Student: The target is the molybdopterin synthase sulfur carrier subunit from Leptospira: MVVQILFFAAMKDYFPSQDRLELSESTNVRSLRETLAERKPEASSLLSLSRFAVNQTVVNDDHILQEGVVIAVLPPSSGG

The starting antibody Fv, with heavy (HC) and light (LC) chains each numbered sequentially, is: VH: EVQLVESGGGLVQPGGSLKLSCAASGFTLSSSNINWVRQAPGKGLEWVARIYSKRHKYDTYYADSVKDRFTISRDDSKNTAYLQMNNLKTEDTAVYYCAREVYRGGTSIMYWGQGTLVTVSS VL: QTVVTQEPSLTVSPGGTVTLTCGSSTGALTGIYVLNWVQQKPGQAPRGLIGSPGNRISGTPARFSGSLLGGKAALTLSGVQPEDEAEYYCLLFNARRSVFGGGTKLTVL

Backbone model:
Amino acid sequence: MVVQILFFAAMKDYFPSQDRLELSESTNVRSLRETLAERKPEASSLLSLSRFAVNQTVVNDDHILQEGVVIAVLPPSSGG
Amino acid sequence: EVQLVESGGGLVQPGGSLKLSCAASGFTLSSSNINWVRQAPGKGLEWVARIYSKRHKYDTYYADSVKDRFTISRDDSKNTAYLQMNNLKTEDTAVYYCAREVYRGGTSIMYWGQGTLVTVSS
Amino acid sequence: QTVVTQEPSLTVSPGGTVTLTCGSSTGALTGIYVLNWVQQKPGQAPRGLIGSPGNRISGTPARFSGSLLGGKAALTLSGVQPEDEAEYYCLLFNARRSVFGGGTKLTVL
Repeated sequence: MVVQILFFAAMKDYFPSQDRLELSESTNVRSLRETLAERKPEASSLLSLSRFAVNQTVVNDDHILQEGVVIAVLPPSSGG
Repeated sequence: EVQLVESGGGLVQPGGSLKLSCAASGFTLSSSNINWVRQAPGKGLEWVARIYSKRHKYDTYYADSVKDRFTISRDDSKNTAYLQMNNLKTEDTAVYYCAREVYRGGTSIMYWGQGTLVTVSS
Repeated sequence: QTVVTQEPSLTVSPGGTVTLTCGSSTGALTGIYVLNWVQQKPGQAPRGLIGSPGNRISGTPARFSGSLLGGKAALTLSGVQPEDEAEYYCLLFNARRSVFGGGTKLTVL
């Protein structure tokens, strides 16, 4: 399945602002988080602290992704 | 001057052991991941092992061909990384390169040493 | 097990343009992948040229450029010089290991 992924804030230090990914069927958010960390291990700590939203709704790691969804990776806010 | 200098190579019989060193100068090794890469005579490059920096808890990983025989380690206070090679086989004959892995500009980049030759022969 | 695939050999005339490619068995290479292009001249240590997608490492001549093209990484040499005759490796980084391609032998005739 093909999904669109958007990277916000500090995630853009590690990833492009958007990308299109081909994922296995029945991939969940946990598996996606692991895949991103496998590709760029320097982002693994920030990924572990980040929330994932699917079609603008924050979801948990067990959420199963479907064809054509838009996923946002939302790191914690800086303490400003 | 920024350098990685490998040492400890030599001639050893099958079943023997060697310990390679990778000394960094002109920069601090502690923020870098360290890799060993080898090249058998007339062959391509083969990744051997990685040790991560302290930020990643010094995690270590190995190629299947050397797992359980080789151990990568580092001593950040001495700015040096090591490769302990045990139970050496003739197929381990190669030039061994130390390479530091630096994260910069959204990507990782390897910087290479000059290599040290290990010959495993009866 | 990840396999990284490169053309075994390519030939180019001096002043010409050549593109080397690098594919992965994991699927199309995109902006989330980390990859280096590495040059090795005969009898010398490897030298890093480019970090993905097109970040030239300090000292890499401007005639070398890197990109993503059709799901592969590409190294393009424009205005090839005789000293560019070398073997070129694609190196794919993963968290638990890294994988070299078989290398492309570039001949400049």

Tutor: None of these binders has been made or assayed, so every structure and binding effect is a prediction.

Student: What does LC N94S do in CDR-L3?

Tutor: Predicted affinity rises sharply. The asparagine rests against target E38 and hydrogen-bonds to target R39, whereas serine stays against E38 and bonds to it instead. A shorter polar side chain may fit better beside this helix. The mutant becomes the best design so far, and S94 is carried forward.

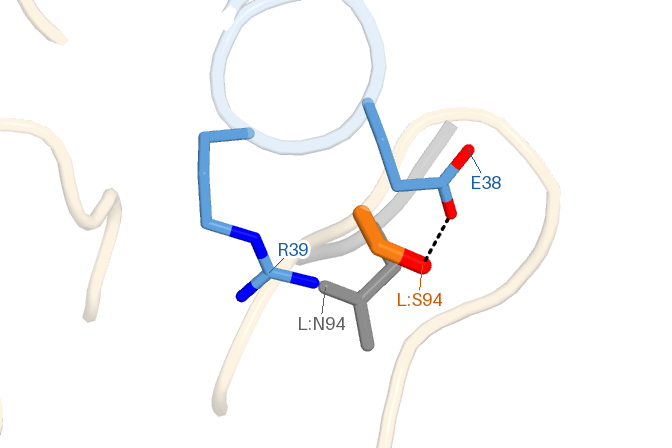
LC N94S beside target E38 and R39, with the old side chain gray, the new one orange and target residues blue. These views use one predicted model apiece and draw its polar contacts as dashes; the text goes by what most predictions agree on, which may be fewer bonds.

Student: And LC Y33W, in CDR-L1?

Tutor: This mutant is expected to be a much weaker binder than the best design so far. Both rings lie against target R39, so the contacts don't explain the loss. Tryptophan may be too bulky here.

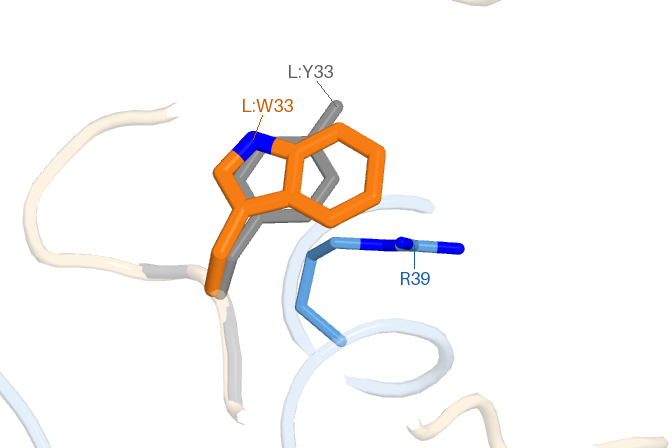
LC Y33W next to target R39.

Student: What about LC T30I, in the same loop?

Tutor: It is expected to reduce affinity greatly. Threonine hydrogen-bonds to target D19, on a strand, and with isoleucine the antibody cannot be placed reliably. Losing the hydroxyl that can pair with the carboxylate is a likely cause.

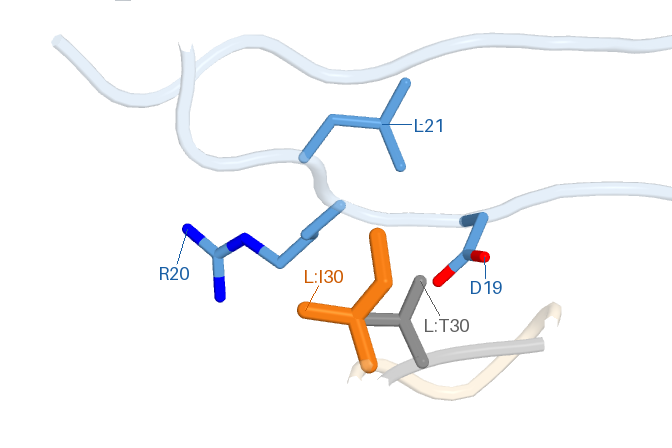
LC T30I laid onto the earlier design's pose, near target D19, R20 and L21.

Student: How does LC A95Y fare in CDR-L3?

Tutor: Predicted affinity falls steeply. Alanine nestles against target E38 and P41 while its backbone hydrogen-bonds to E38. The mutant's binding mode is uncertain, but a large ring probably cannot fit where the backbones come so close.

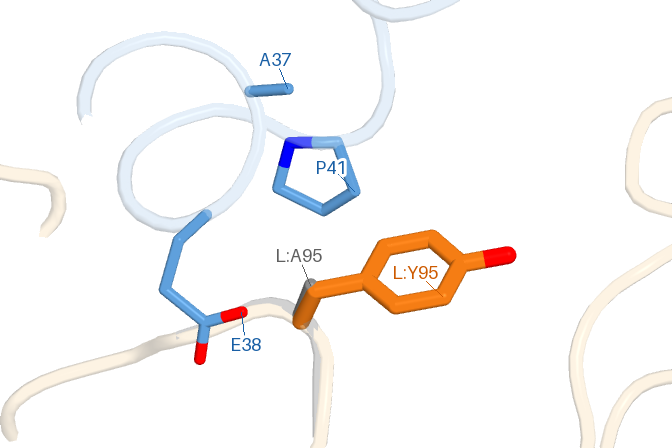
LC A95Y overlaid on the earlier design's pose, with target A37, E38 and P41.

Student: What happens with LC I32G, in CDR-L1?

Tutor: A far weaker binder is expected. Isoleucine touches target F7, F15, L21, L36 and R39, a mostly hydrophobic patch, and its backbone bonds to target D19. Glycine gives no dependable model of the complex. It presumably leaves that patch unfilled and may loosen the loop.

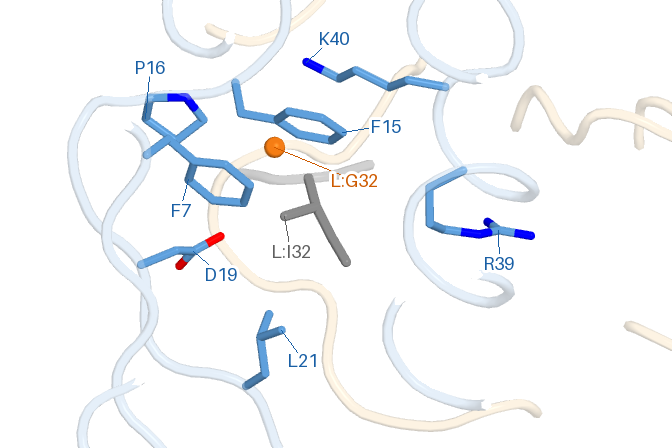
LC I32G on the earlier design's pose, among target residues including F7, F15, D19, L21 and R39.

Student: And HC N33D, in CDR-H1?

Tutor: That substitution is expected to reduce affinity severely. Asparagine hydrogen-bonds to target E42, while the mutant has no trustworthy placement. Aspartate is similar in size but trades a hydrogen-bond donor for a negative charge, which likely repels the glutamate.

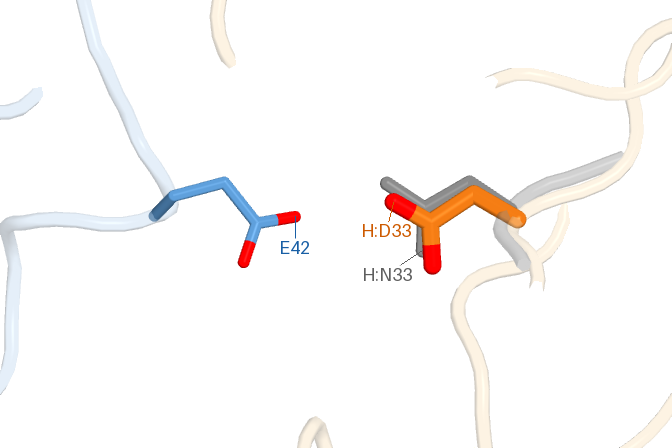
HC N33D laid onto the earlier design's pose, beside target E42.

Student: What does LC L92D do in CDR-L3?

Tutor: Predicted affinity falls a long way. Leucine only grazes target R39, and the mutant complex is uncertain, so direct contacts explain little. The leucine may instead support the antibody's own loops.

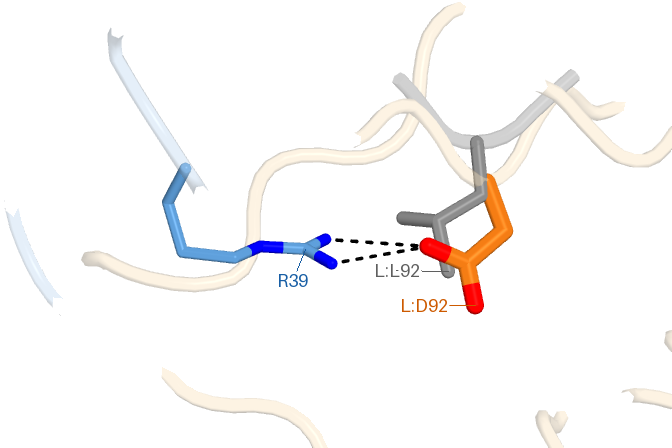
LC L92D near target R39.

Student: What about LC V34D, in CDR-L1?

Tutor: It is expected to enhance affinity greatly. Valine lies against target K40, and so does aspartate. A negative charge near the lysine plausibly helps, although this model shows no salt bridge between them. Elsewhere, HC E101 comes close to the like-charged target E42, as it does in the starting design. The best design so far now carries LC V34D/N94S.

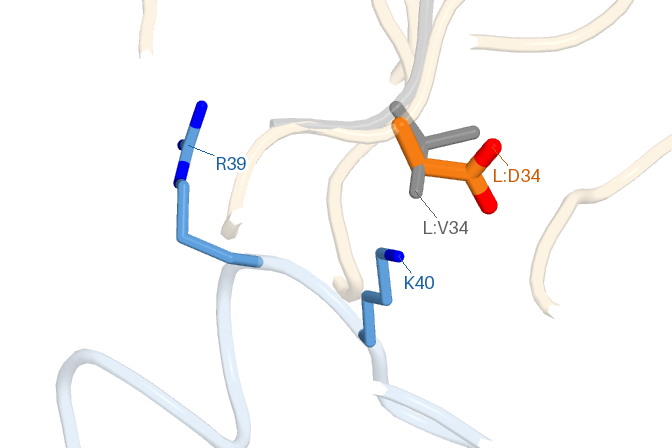
LC V34D with target R39 and K40.

Student: How does HC H56Y, in CDR-H2, compare with that?

Tutor: It is expected to be a much weaker binder. Histidine both presses against target E42 and hydrogen-bonds to it. With tyrosine, no clear arrangement emerges, perhaps because the longer side chain puts its polar group in an unsuitable place.

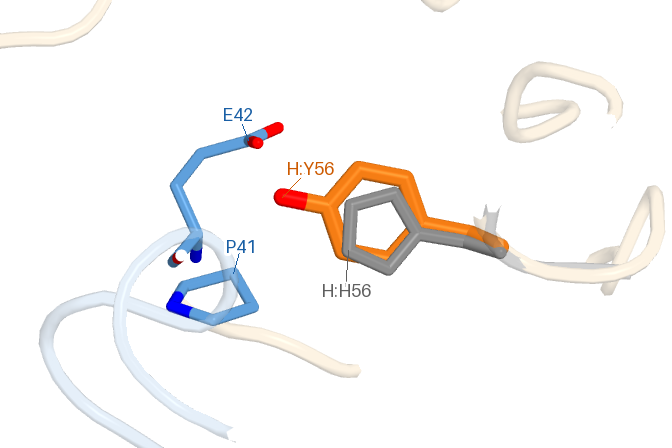
HC H56Y overlaid on the earlier design's pose, with target P41 and E42.

Student: And LC I32L, in CDR-L1?

Tutor: Predicted affinity falls sharply. Leucine keeps the contacts with target F7, F15 and L21 and the backbone bond to D19, but leans on target P16 and D19 in place of L36 and R39. New hydrogen bonds, from LC Y33 to target R39 and from the LC R96 backbone to target E38, don't compensate. Taken with the glycine mutant, this suggests that the patch needs isoleucine's shape as well as its hydrophobic bulk.

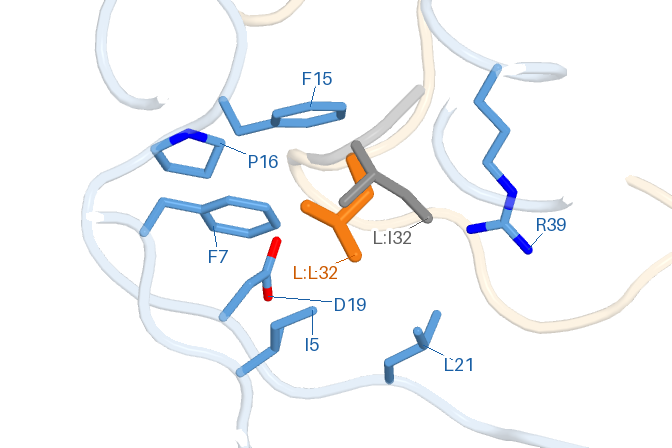
LC I32L among target I5, F7, F15, P16, D19, L21 and R39.

Student: What comes of LC L92T, in CDR-L3?

Tutor: It is expected to reduce affinity greatly. The mutant cannot be positioned with confidence, and leucine's faint contact with target R39 hardly accounts for that. Threonine and aspartate are both smaller and more polar than leucine, which fits a structural role for a hydrophobic residue here.

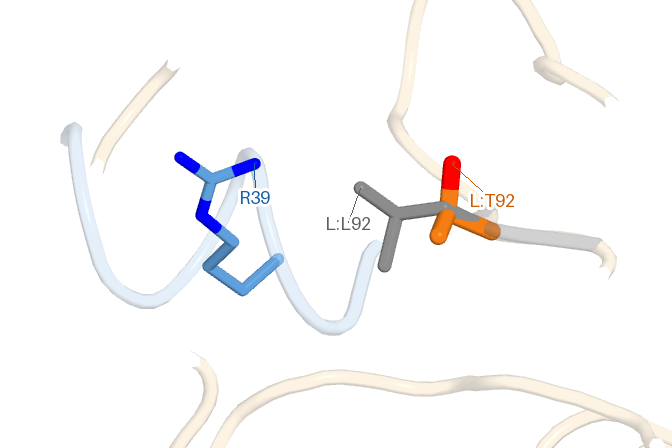
LC L92T near target R39.

Student: What about LC R96H, in the same loop?

Tutor: Predicted affinity is about unchanged. Arginine forms a salt bridge with target E38, while histidine rests against E38 and hydrogen-bonds to it, apparently an even trade. The best design so far keeps arginine.

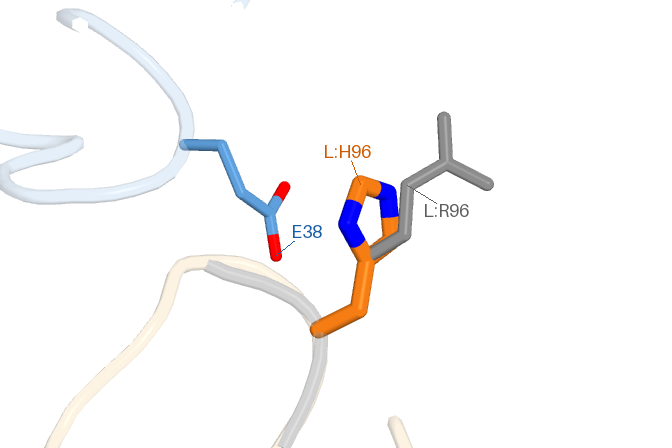
LC R96H beside target E38.

Student: How does HC G106N fare in CDR-H3?

Tutor: This mutant is expected to be a weaker binder. Glycine's backbone hydrogen bond to target K40 survives, and asparagine adds a bond to the target K12 backbone and touches target D13 and Y14. These additions don't explain the decline. Possibly the loop prefers a conformation that glycine adopts more easily.

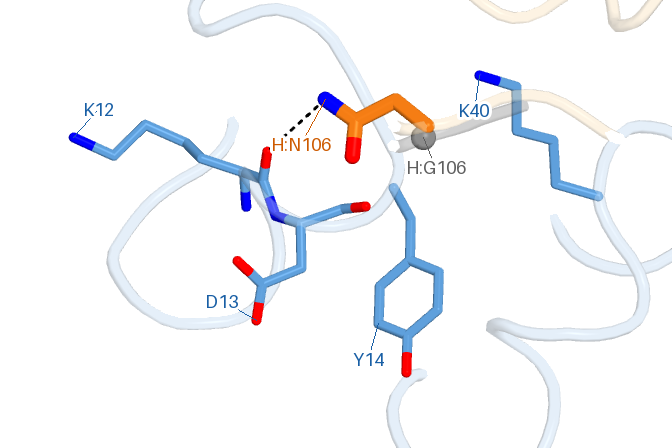
HC G106N with target K12, D13, Y14 and K40.

Student: And HC Y103K, also in CDR-H3?

Tutor: It is expected to leave affinity much the same. Tyrosine lies against target Y14 and E42, whereas lysine forms a salt bridge with E42. Backbone hydrogen bonds appear from HC G106 to target D13, LC G31 to target K40 and LC R96 to target E38, but HC N33 loses its bond to target E42. The gains and losses seem to cancel, and tyrosine stays.

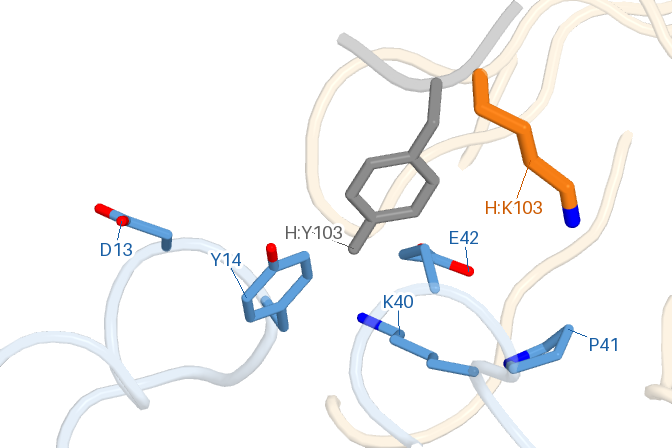
HC Y103K with target D13, Y14, K40, P41 and E42.

Student: What does LC S94H do in CDR-L3?

Tutor: Predicted affinity falls steeply. Serine touches and hydrogen-bonds to target E38, while histidine leaves the binding mode unresolved. Serine outperforms both asparagine and histidine, so space here is probably tight.

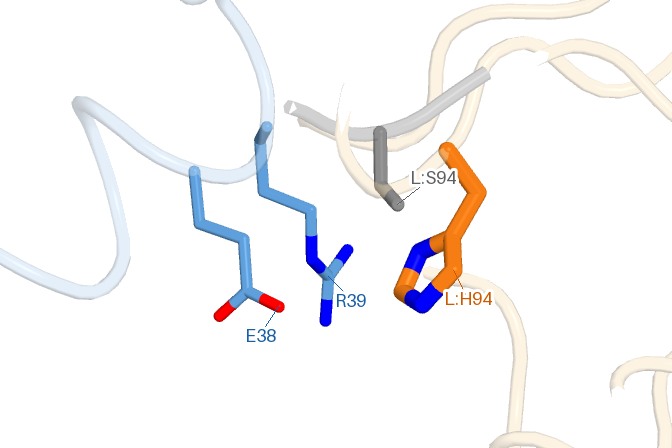
LC S94H laid onto the earlier design's pose, near target E38 and R39.

Student: What about LC G31R, in CDR-L1?

Tutor: A much weaker binder is expected. Arginine keeps glycine's backbone bond to target D19 and adds contact with target P16, and LC D34 gains a salt bridge with target K40. However, LC I32 loses touch with target F7 and L36. The added bulk may shift the loop and draw isoleucine partly off its patch.

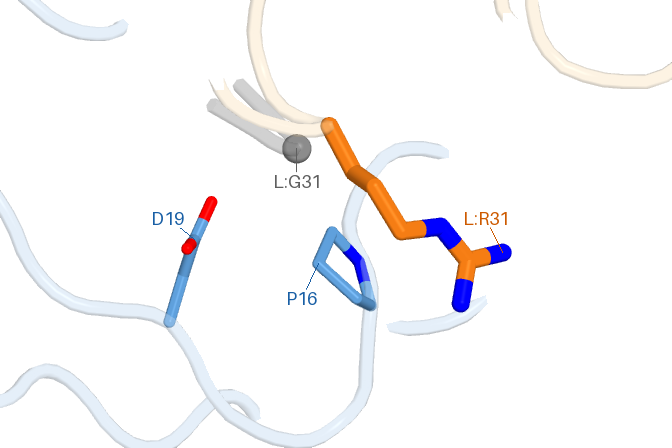
LC G31R beside target P16 and D19.

Student: Which design comes out best overall?

Tutor: The LC V34D/N94S mutant, which is expected to be a far stronger binder than the start and has a confidently modelled interface: VH: EVQLVESGGGLVQPGGSLKLSCAASGFTLSSSNINWVRQAPGKGLEWVARIYSKRHKYDTYYADSVKDRFTISRDDSKNTAYLQMNNLKTEDTAVYYCAREVYRGGTSIMYWGQGTLVTVSS VL: QTVVTQEPSLTVSPGGTVTLTCGSSTGALTGIYDLNWVQQKPGQAPRGLIGSPGNRISGTPARFSGSLLGGKAALTLSGVQPEDEAEYYCLLFSARRSVFGGGTKLTVL

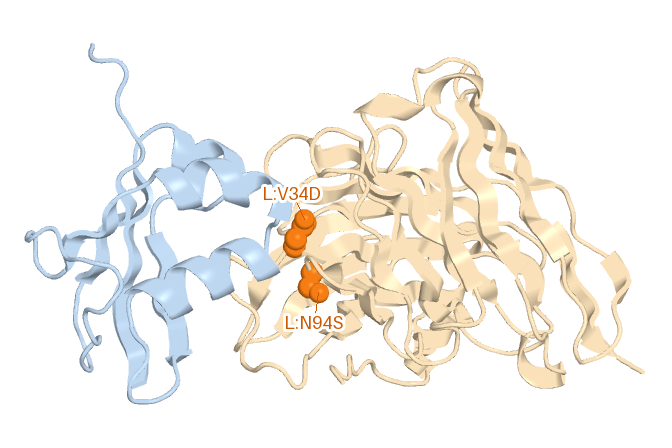
The whole final complex, with the target pale blue, the binder pale orange and the side chains of LC V34D/N94S as orange spheres.

Student: So what does this target want from a binder?

Tutor: The predictions favor a closely fitted CDR-L1. That means isoleucine at LC 32 on the hydrophobic patch around target F7, F15, L21 and L36, with LC T30 and the neighboring backbone bonding to target D19. Tyrosine at LC 33 suits target R39, and aspartate at LC 34 suits target K40.

Along the target helix, they favor small residues, LC S94 and A95, against target E38, with arginine or histidine at LC 96 as a polar partner. LC A95 and HC Y52 cover target P41. Target E42 is best met by hydrogen-bonding side chains, HC N33 and H56, with tyrosine or lysine at HC 103.

They disfavor extra bulk at LC 31, 33, 94 and 95 or HC 56 and 106, a negative charge at HC 33, loss of the hydroxyl at LC 30 and small polar replacements for LC L92. At LC 32, even leucine is predicted to be a poor substitute for isoleucine.